# An antibody Fv against UPF0235 protein A2987_01395

The binder covers a surface of UPF0235 protein A2987_01395 made of a strand and its adjoining loop, a helix and the turn after it, and the C-terminal tail. Every structure and binding effect here is a computer prediction, with nothing measured.

Target sequence: MKIFVKVKPNSKEERLEKMDENNYSVWVKEKPREGRANLAAIKILAEHFGVSKSNVILLKGRTSKQKIFEIDKGIS

Starting antibody: VH: EVQLVESGGGLVQPGGSLRLSCAASGFTIKSKAMHWVRQAPGKGLEWVGAIIPRIRSTNYADSVKGRFTISADTSKNTAYLQMNSLRAEDTAVYYCARQDIEDKYSFLAYWGQGTLVTVSS VL: DIQMTQSPSSLSASVGDRVTITCRASQVINRWLAWYQQKPGKAPKLLIYAASTLQSGVPSRFSGSGSGTDFTLTISSLQPEDFATYYCQQLFNTPWTFGQGTKVEIK

Numbering is sequential along each chain. Binder residues are marked heavy or light, and all others belong to the target. Each mutant is compared with the reference, the best design so far.

## The heavy H2 loop

Problem: Indicate whether S to K at heavy position 57, with N to D at light position 93, raises, lowers or preserves binding.

Solution: Predicted binding falls sharply. Heavy S57 hydrogen-bonds to H48, while light N93 only grazes M1 and K73. The mutant cannot be placed reliably. Lysine may be too long for the serine's spot, though either replacement could be responsible.

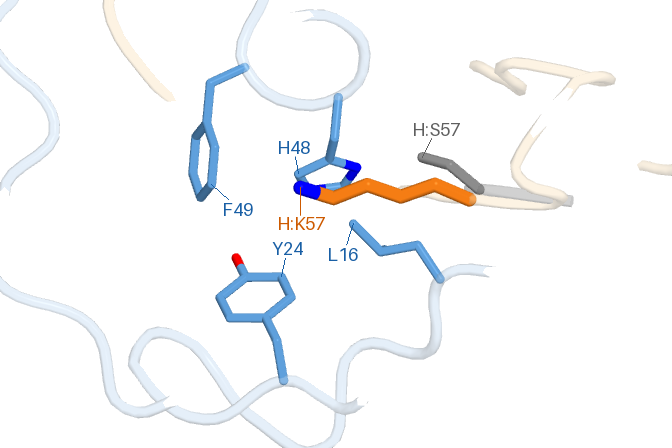
S to K at heavy 57, laid onto the earlier pose near target L16, H48 and F49, with the old side chain gray, the new orange and target residues blue. In every panel, a dashed line is a polar contact in that particular model; the text follows the consensus of the predictions, so the two can differ.

Problem: Does S to W at heavy position 57 cost us any binding?

Solution: Yes, a large loss is predicted, with no trustworthy pose. This lone replacement removes the hydroxyl that bonds to H48 and adds a bulky ring, suggesting that the site needs something small and polar.

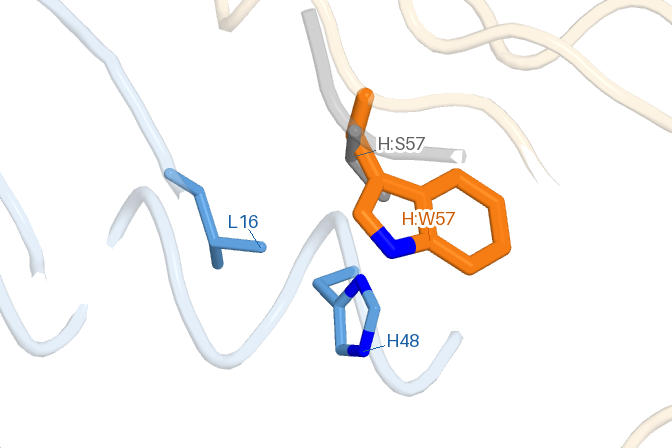
S to W at heavy 57, with target L16 and H48.

Problem: What do I to L at heavy position 55 and Y to M at heavy position 105 do to affinity?

Solution: They leave predicted affinity about level. Leucine keeps the isoleucine's backbone hydrogen bond to L16 and its packing on I44, and also touches E14 and R15. Methionine gives up the tyrosine's faint contact with G74, while heavy K104 gains one with S52. The similar size of leucine probably explains why it fits here. The reference stays.

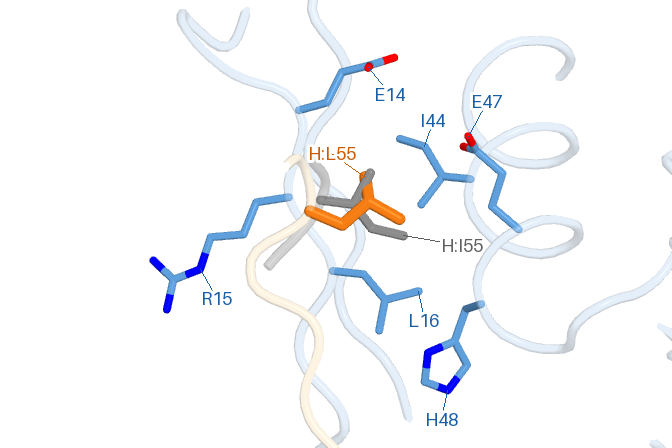
I to L at heavy 55, with target E14, R15, L16 and I44.

Problem: Might R to H at heavy position 54, with I to W at heavy position 55, be expected to bind more poorly?

Solution: Yes, much poorer binding is expected, and the pose is uncertain. Heavy R54 forms salt bridges with E14 and E47, despite nearby K43. Histidine is shorter and mostly uncharged, and tryptophan may crowd I44. Their effects cannot be separated.

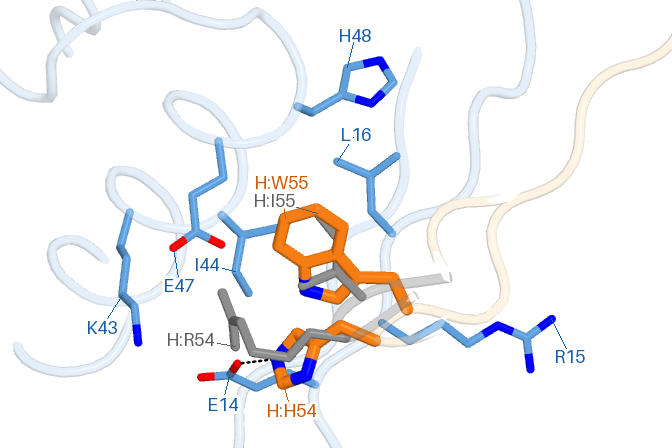
R to H at heavy 54 and I to W at heavy 55, with target E14, L16, I44 and E47.

## The light chain and the target's tail

Problem: True or false: V to H at light position 28, with I to R at light position 29, would boost affinity.

Solution: True, predicted affinity goes up. Neither old residue has a lasting target contact. In a shifted pose, histidine rests on I75 and arginine hydrogen-bonds to the K73 backbone. This hold on the tail plausibly outweighs a new approach of heavy K65 to the like-charged K18. The mutant becomes the reference.

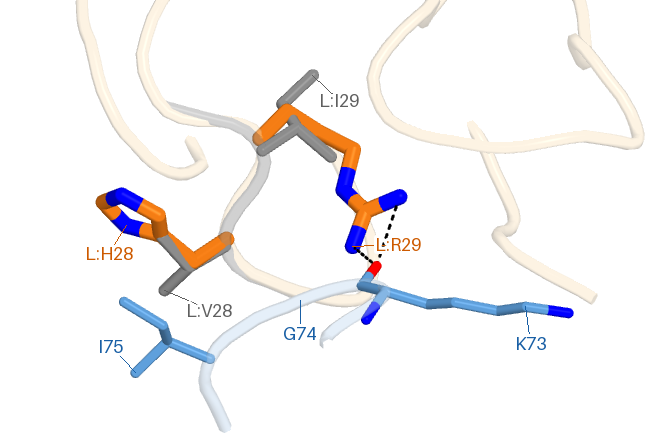
V to H at light 28 and I to R at light 29, with the old binder laid onto the new pose by target K73, G74 and I75.

Problem: I'm tempted to drop F to L at light position 92 from the panel. Would that mean missing a better binder?

Solution: No, predicted binding declines. Phenylalanine lies against K73 and G74. Leucine keeps the K73 contact and adds a backbone hydrogen bond to it, but leaves G74, and heavy R56 loses its packing on R15. Those losses may outweigh the new bond.

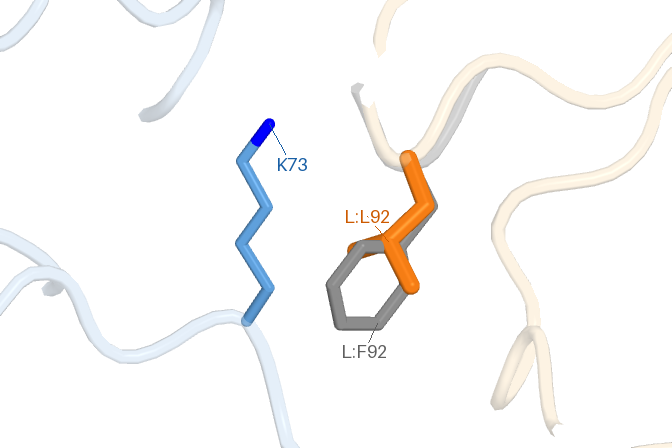
F to L at light 92, with the old binder laid onto the new pose by target K73.

## The heavy loops along the helix

Problem: Indicate whether I to L at heavy position 101 raises, lowers or preserves binding.

Solution: It raises predicted binding. Isoleucine makes no steady contact in the reference, whereas leucine, which branches farther from the backbone, reaches E47. Light Q27 gains contacts with I75 and the S76 backbone, light R29 bonds to the G74 backbone, and heavy K65 leaves K18. The benefit may therefore be spread across the interface. This mutant is the new reference.

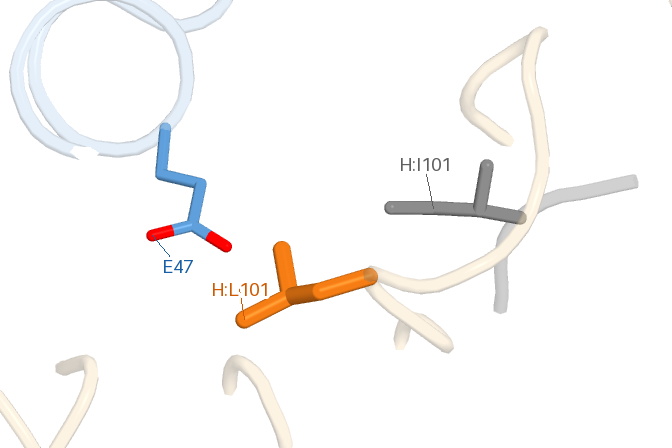
I to L at heavy 101, with the old binder laid onto the new pose by target E47.

Problem: Do R to D at heavy position 54 and S to D at heavy position 57 cost us any binding?

Solution: Yes, the predicted loss is large, and no dependable pose emerges. An aspartate in place of heavy R54 would probably be repelled by E14 and E47. The other displaces the serine that bonds to and rests on H48.

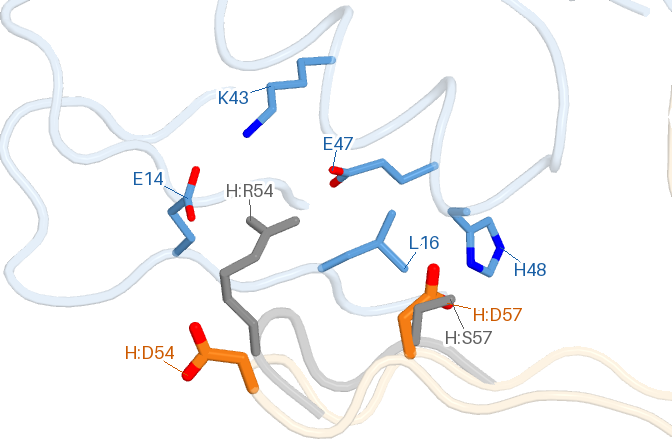
R to D at heavy 54 and S to D at heavy 57, laid onto the earlier pose near target E14, E47 and H48.

Problem: What do I to V at heavy position 55 and L to F at heavy position 101 do to affinity?

Solution: They greatly reduce predicted affinity and leave the pose unresolved. Valine may be too short to cover E14, R15 and I44 as isoleucine does, or phenylalanine too bulky for the leucine's place against E47.

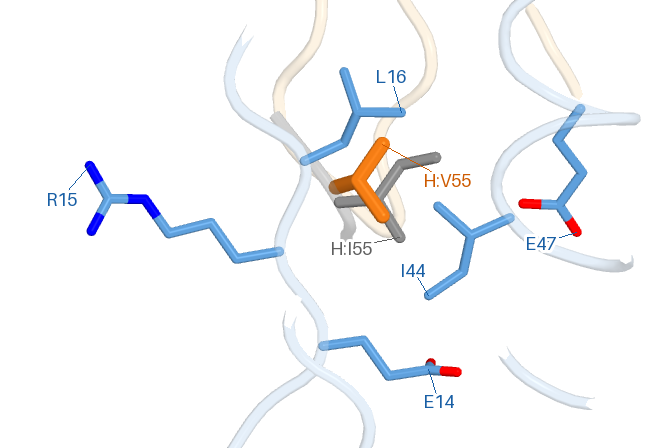
I to V at heavy 55, with target E14, R15, L16 and I44.

Problem: Might R to S at heavy position 54, with R to I at light position 29, be expected to bind more poorly?

Solution: Yes, far poorer binding is expected, without a reliable pose. Serine cannot form the salt bridges to E14 and E47, and restoring isoleucine removes the arginine that bonds to the K73 and G74 backbone. Both ends of the interface may suffer.

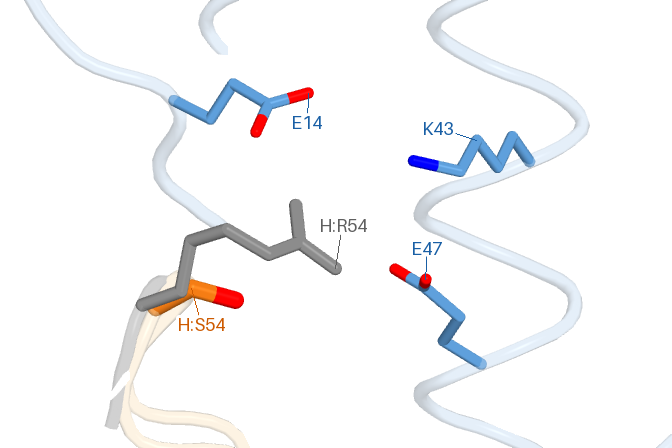
R to S at heavy 54, laid onto the earlier pose near target E14, K43 and E47.

Problem: True or false: I to L at heavy position 55, with S to R at heavy position 57, would boost affinity.

Solution: False, predicted affinity drops steeply, and the mutant finds no convincing pose. Leucine was tolerated against I44 earlier, so suspicion falls on the long arginine that replaces the serine beside H48.

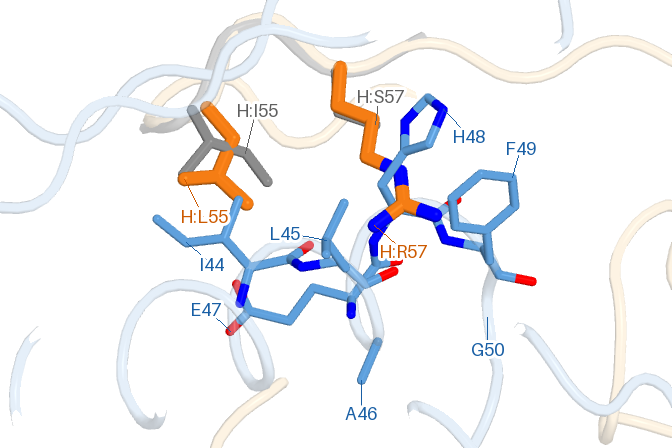
I to L at heavy 55 and S to R at heavy 57, laid onto the earlier pose near target I44, E47 and H48.

## The contact loops and their neighbors

Problem: I'm tempted to drop a triple mutant: I to V at heavy position 29, A to G at heavy position 109 and F to A at light position 92. Would that mean missing a better binder?

Solution: Yes, it is predicted to bind better, and it becomes the reference. Neither heavy position holds the target, before or after. Light A92 trades the ring's packing on K73 and G74 for a backbone hydrogen bond to K73 and contact with I75.

The pose shifts: heavy L101 meets V51, heavy S106 bonds to the G50 backbone and light H28 to the G74 backbone. Heavy I55 loses E14, while heavy S57 loses its packing on H48 and heavy N59 its bond to that residue's backbone. Alanine may let the tail settle differently, but leucine here did worse, and no replacement is isolated.

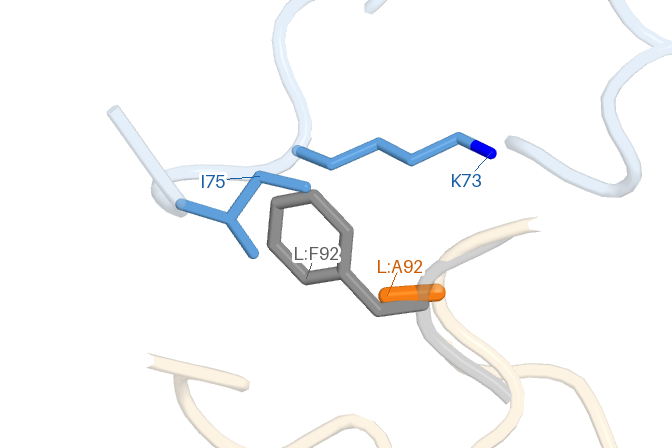
F to A at light 92, with the old binder laid onto the new pose by target K73 and I75.

Problem: Indicate whether K to Y at heavy position 32, with P to A at heavy position 53, raises, lowers or preserves binding.

Solution: Predicted binding is roughly preserved, probably because neither position makes a persistent target contact in either form. The reference stays.

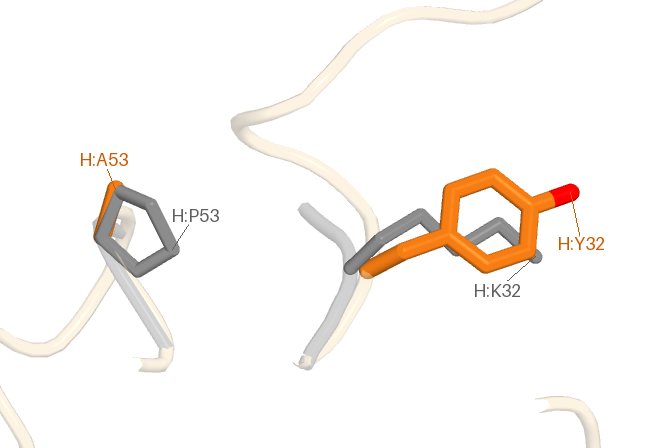
K to Y at heavy 32 and P to A at heavy 53, with no target residue close enough to draw.

Problem: Do R to S at heavy position 54, H to V at light position 28 and A to F at light position 92 cost us any binding?

Solution: Yes, a severe loss is predicted, with the pose in doubt. The mutant removes the arginine bridging E14 and E47, and reverts two light residues that bond to G74 and K73. Any of these could contribute.

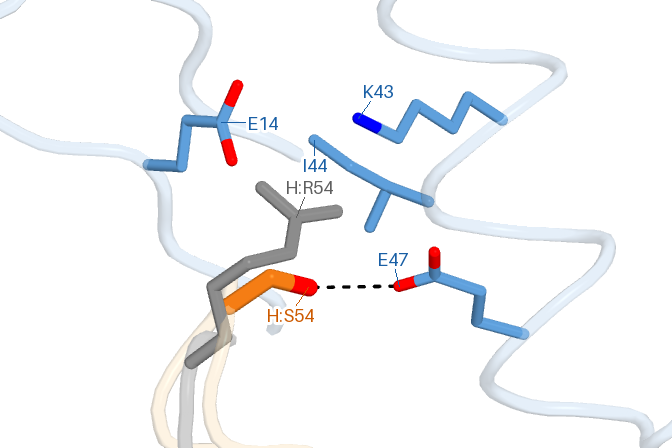
R to S at heavy 54, with target E14, K43 and E47.

Problem: What do R to K at heavy position 54 and N to Q at light position 93 do to affinity?

Solution: They reduce predicted affinity sharply. Yet lysine keeps both salt bridges, glutamine brushes K73 and I75 just as asparagine does, and heavy I55 gains packing on L16. The contacts do not explain the loss. Arginine's broad, flat charged group may matter, but the light replacement cannot be excluded.

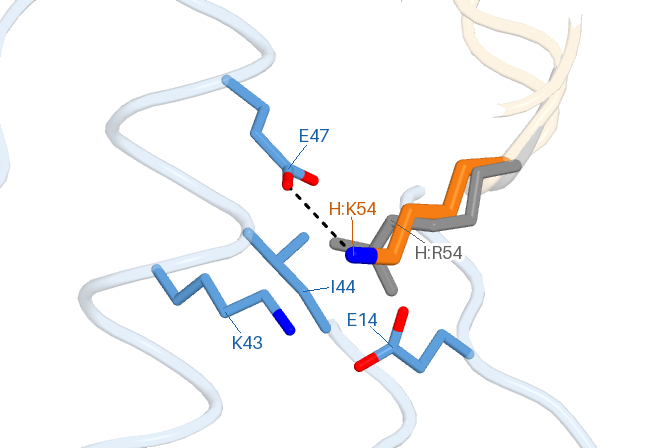
R to K at heavy 54, with target E14, K43 and E47.

Problem: Might I to L at heavy position 55, with W to Y at light position 32, be expected to bind more poorly?

Solution: Yes, much poorer binding is expected. Leucine keeps the L16 backbone bond and I44 contact, exchanging packing on H48 for E14 and L16. Tyrosine touches K73 and I75 but loses the tryptophan's contact with V51 and its hydrogen bond to the K73 backbone. Given the earlier tolerance of leucine, losing tryptophan is the likelier cause.

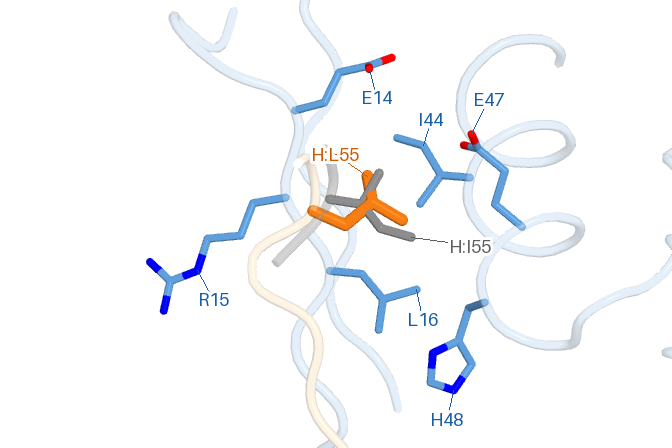
I to L at heavy 55, with target E14, L16, I44 and H48.

Problem: True or false: R to K at heavy position 54, I to M at heavy position 55 and A to E at light position 92 would together boost affinity.

Solution: False, predicted affinity falls a long way, and no pose is credible. Lysine alters the partner of E14 and E47, flexible methionine replaces the isoleucine against I44 and H48, and glutamate puts a charge beside nonpolar I75. Their individual effects are unknown.

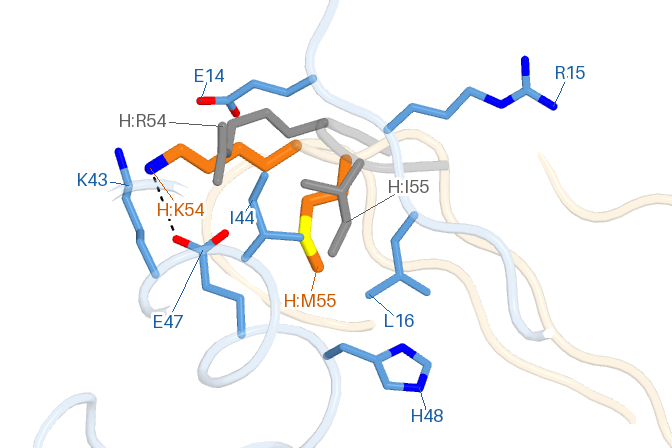
R to K at heavy 54 and I to M at heavy 55, with target E14, I44, E47 and H48.

## What this target wants

The best design carries heavy V29, L101 and G109 and light H28, R29 and A92. It is predicted to bind far better than the start, with a confidently modelled interface.

Final antibody: VH: EVQLVESGGGLVQPGGSLRLSCAASGFTVKSKAMHWVRQAPGKGLEWVGAIIPRIRSTNYADSVKGRFTISADTSKNTAYLQMNSLRAEDTAVYYCARQDLEDKYSFLGYWGQGTLVTVSS VL: DIQMTQSPSSLSASVGDRVTITCRASQHRNRWLAWYQQKPGKAPKLLIYAASTLQSGVPSRFSGSGSGTDFTLTISSLQPEDFATYYCQQLANTPWTFGQGTKVEIK

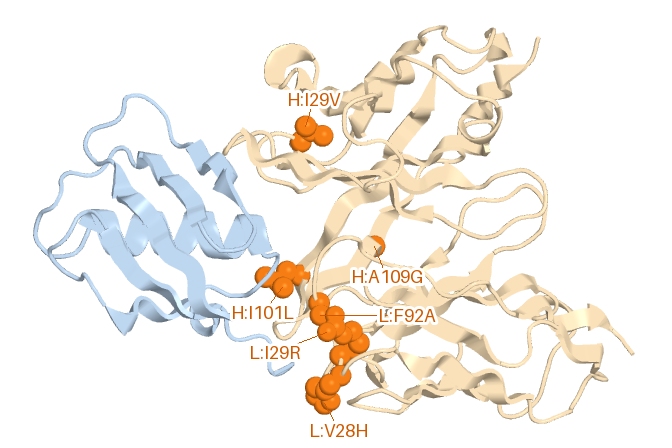
The final complex, with the target pale blue, the binder pale orange and side chains that differ from the start as orange spheres.

Along the strand and helix, the predictions favor arginine at heavy 54 for E14 and E47, a medium aliphatic residue at heavy 55 against I44 with its backbone bonded to L16, and a small serine at heavy 57 for H48. Heavy R56 pairs with E13 and heavy I52 rests on E47, though neither was varied. At the turn, leucine is favored at heavy 101, against V51, while heavy S106 bonds to G50.

The tail appears to want hydrogen bonds to its backbone at K73 and G74, supplied in the final model by light H28, N30, W32 and A92. Tryptophan at light 32 also covers V51. Light R29 arrived in a favorable pair but is not among the final contacts.

The predictions argue against bulk or charge at heavy 57, leucine at light 92, and probably a smaller ring at light 32. Every mutant lacking heavy R54 also fares far worse, even with lysine there, although each carries other replacements too.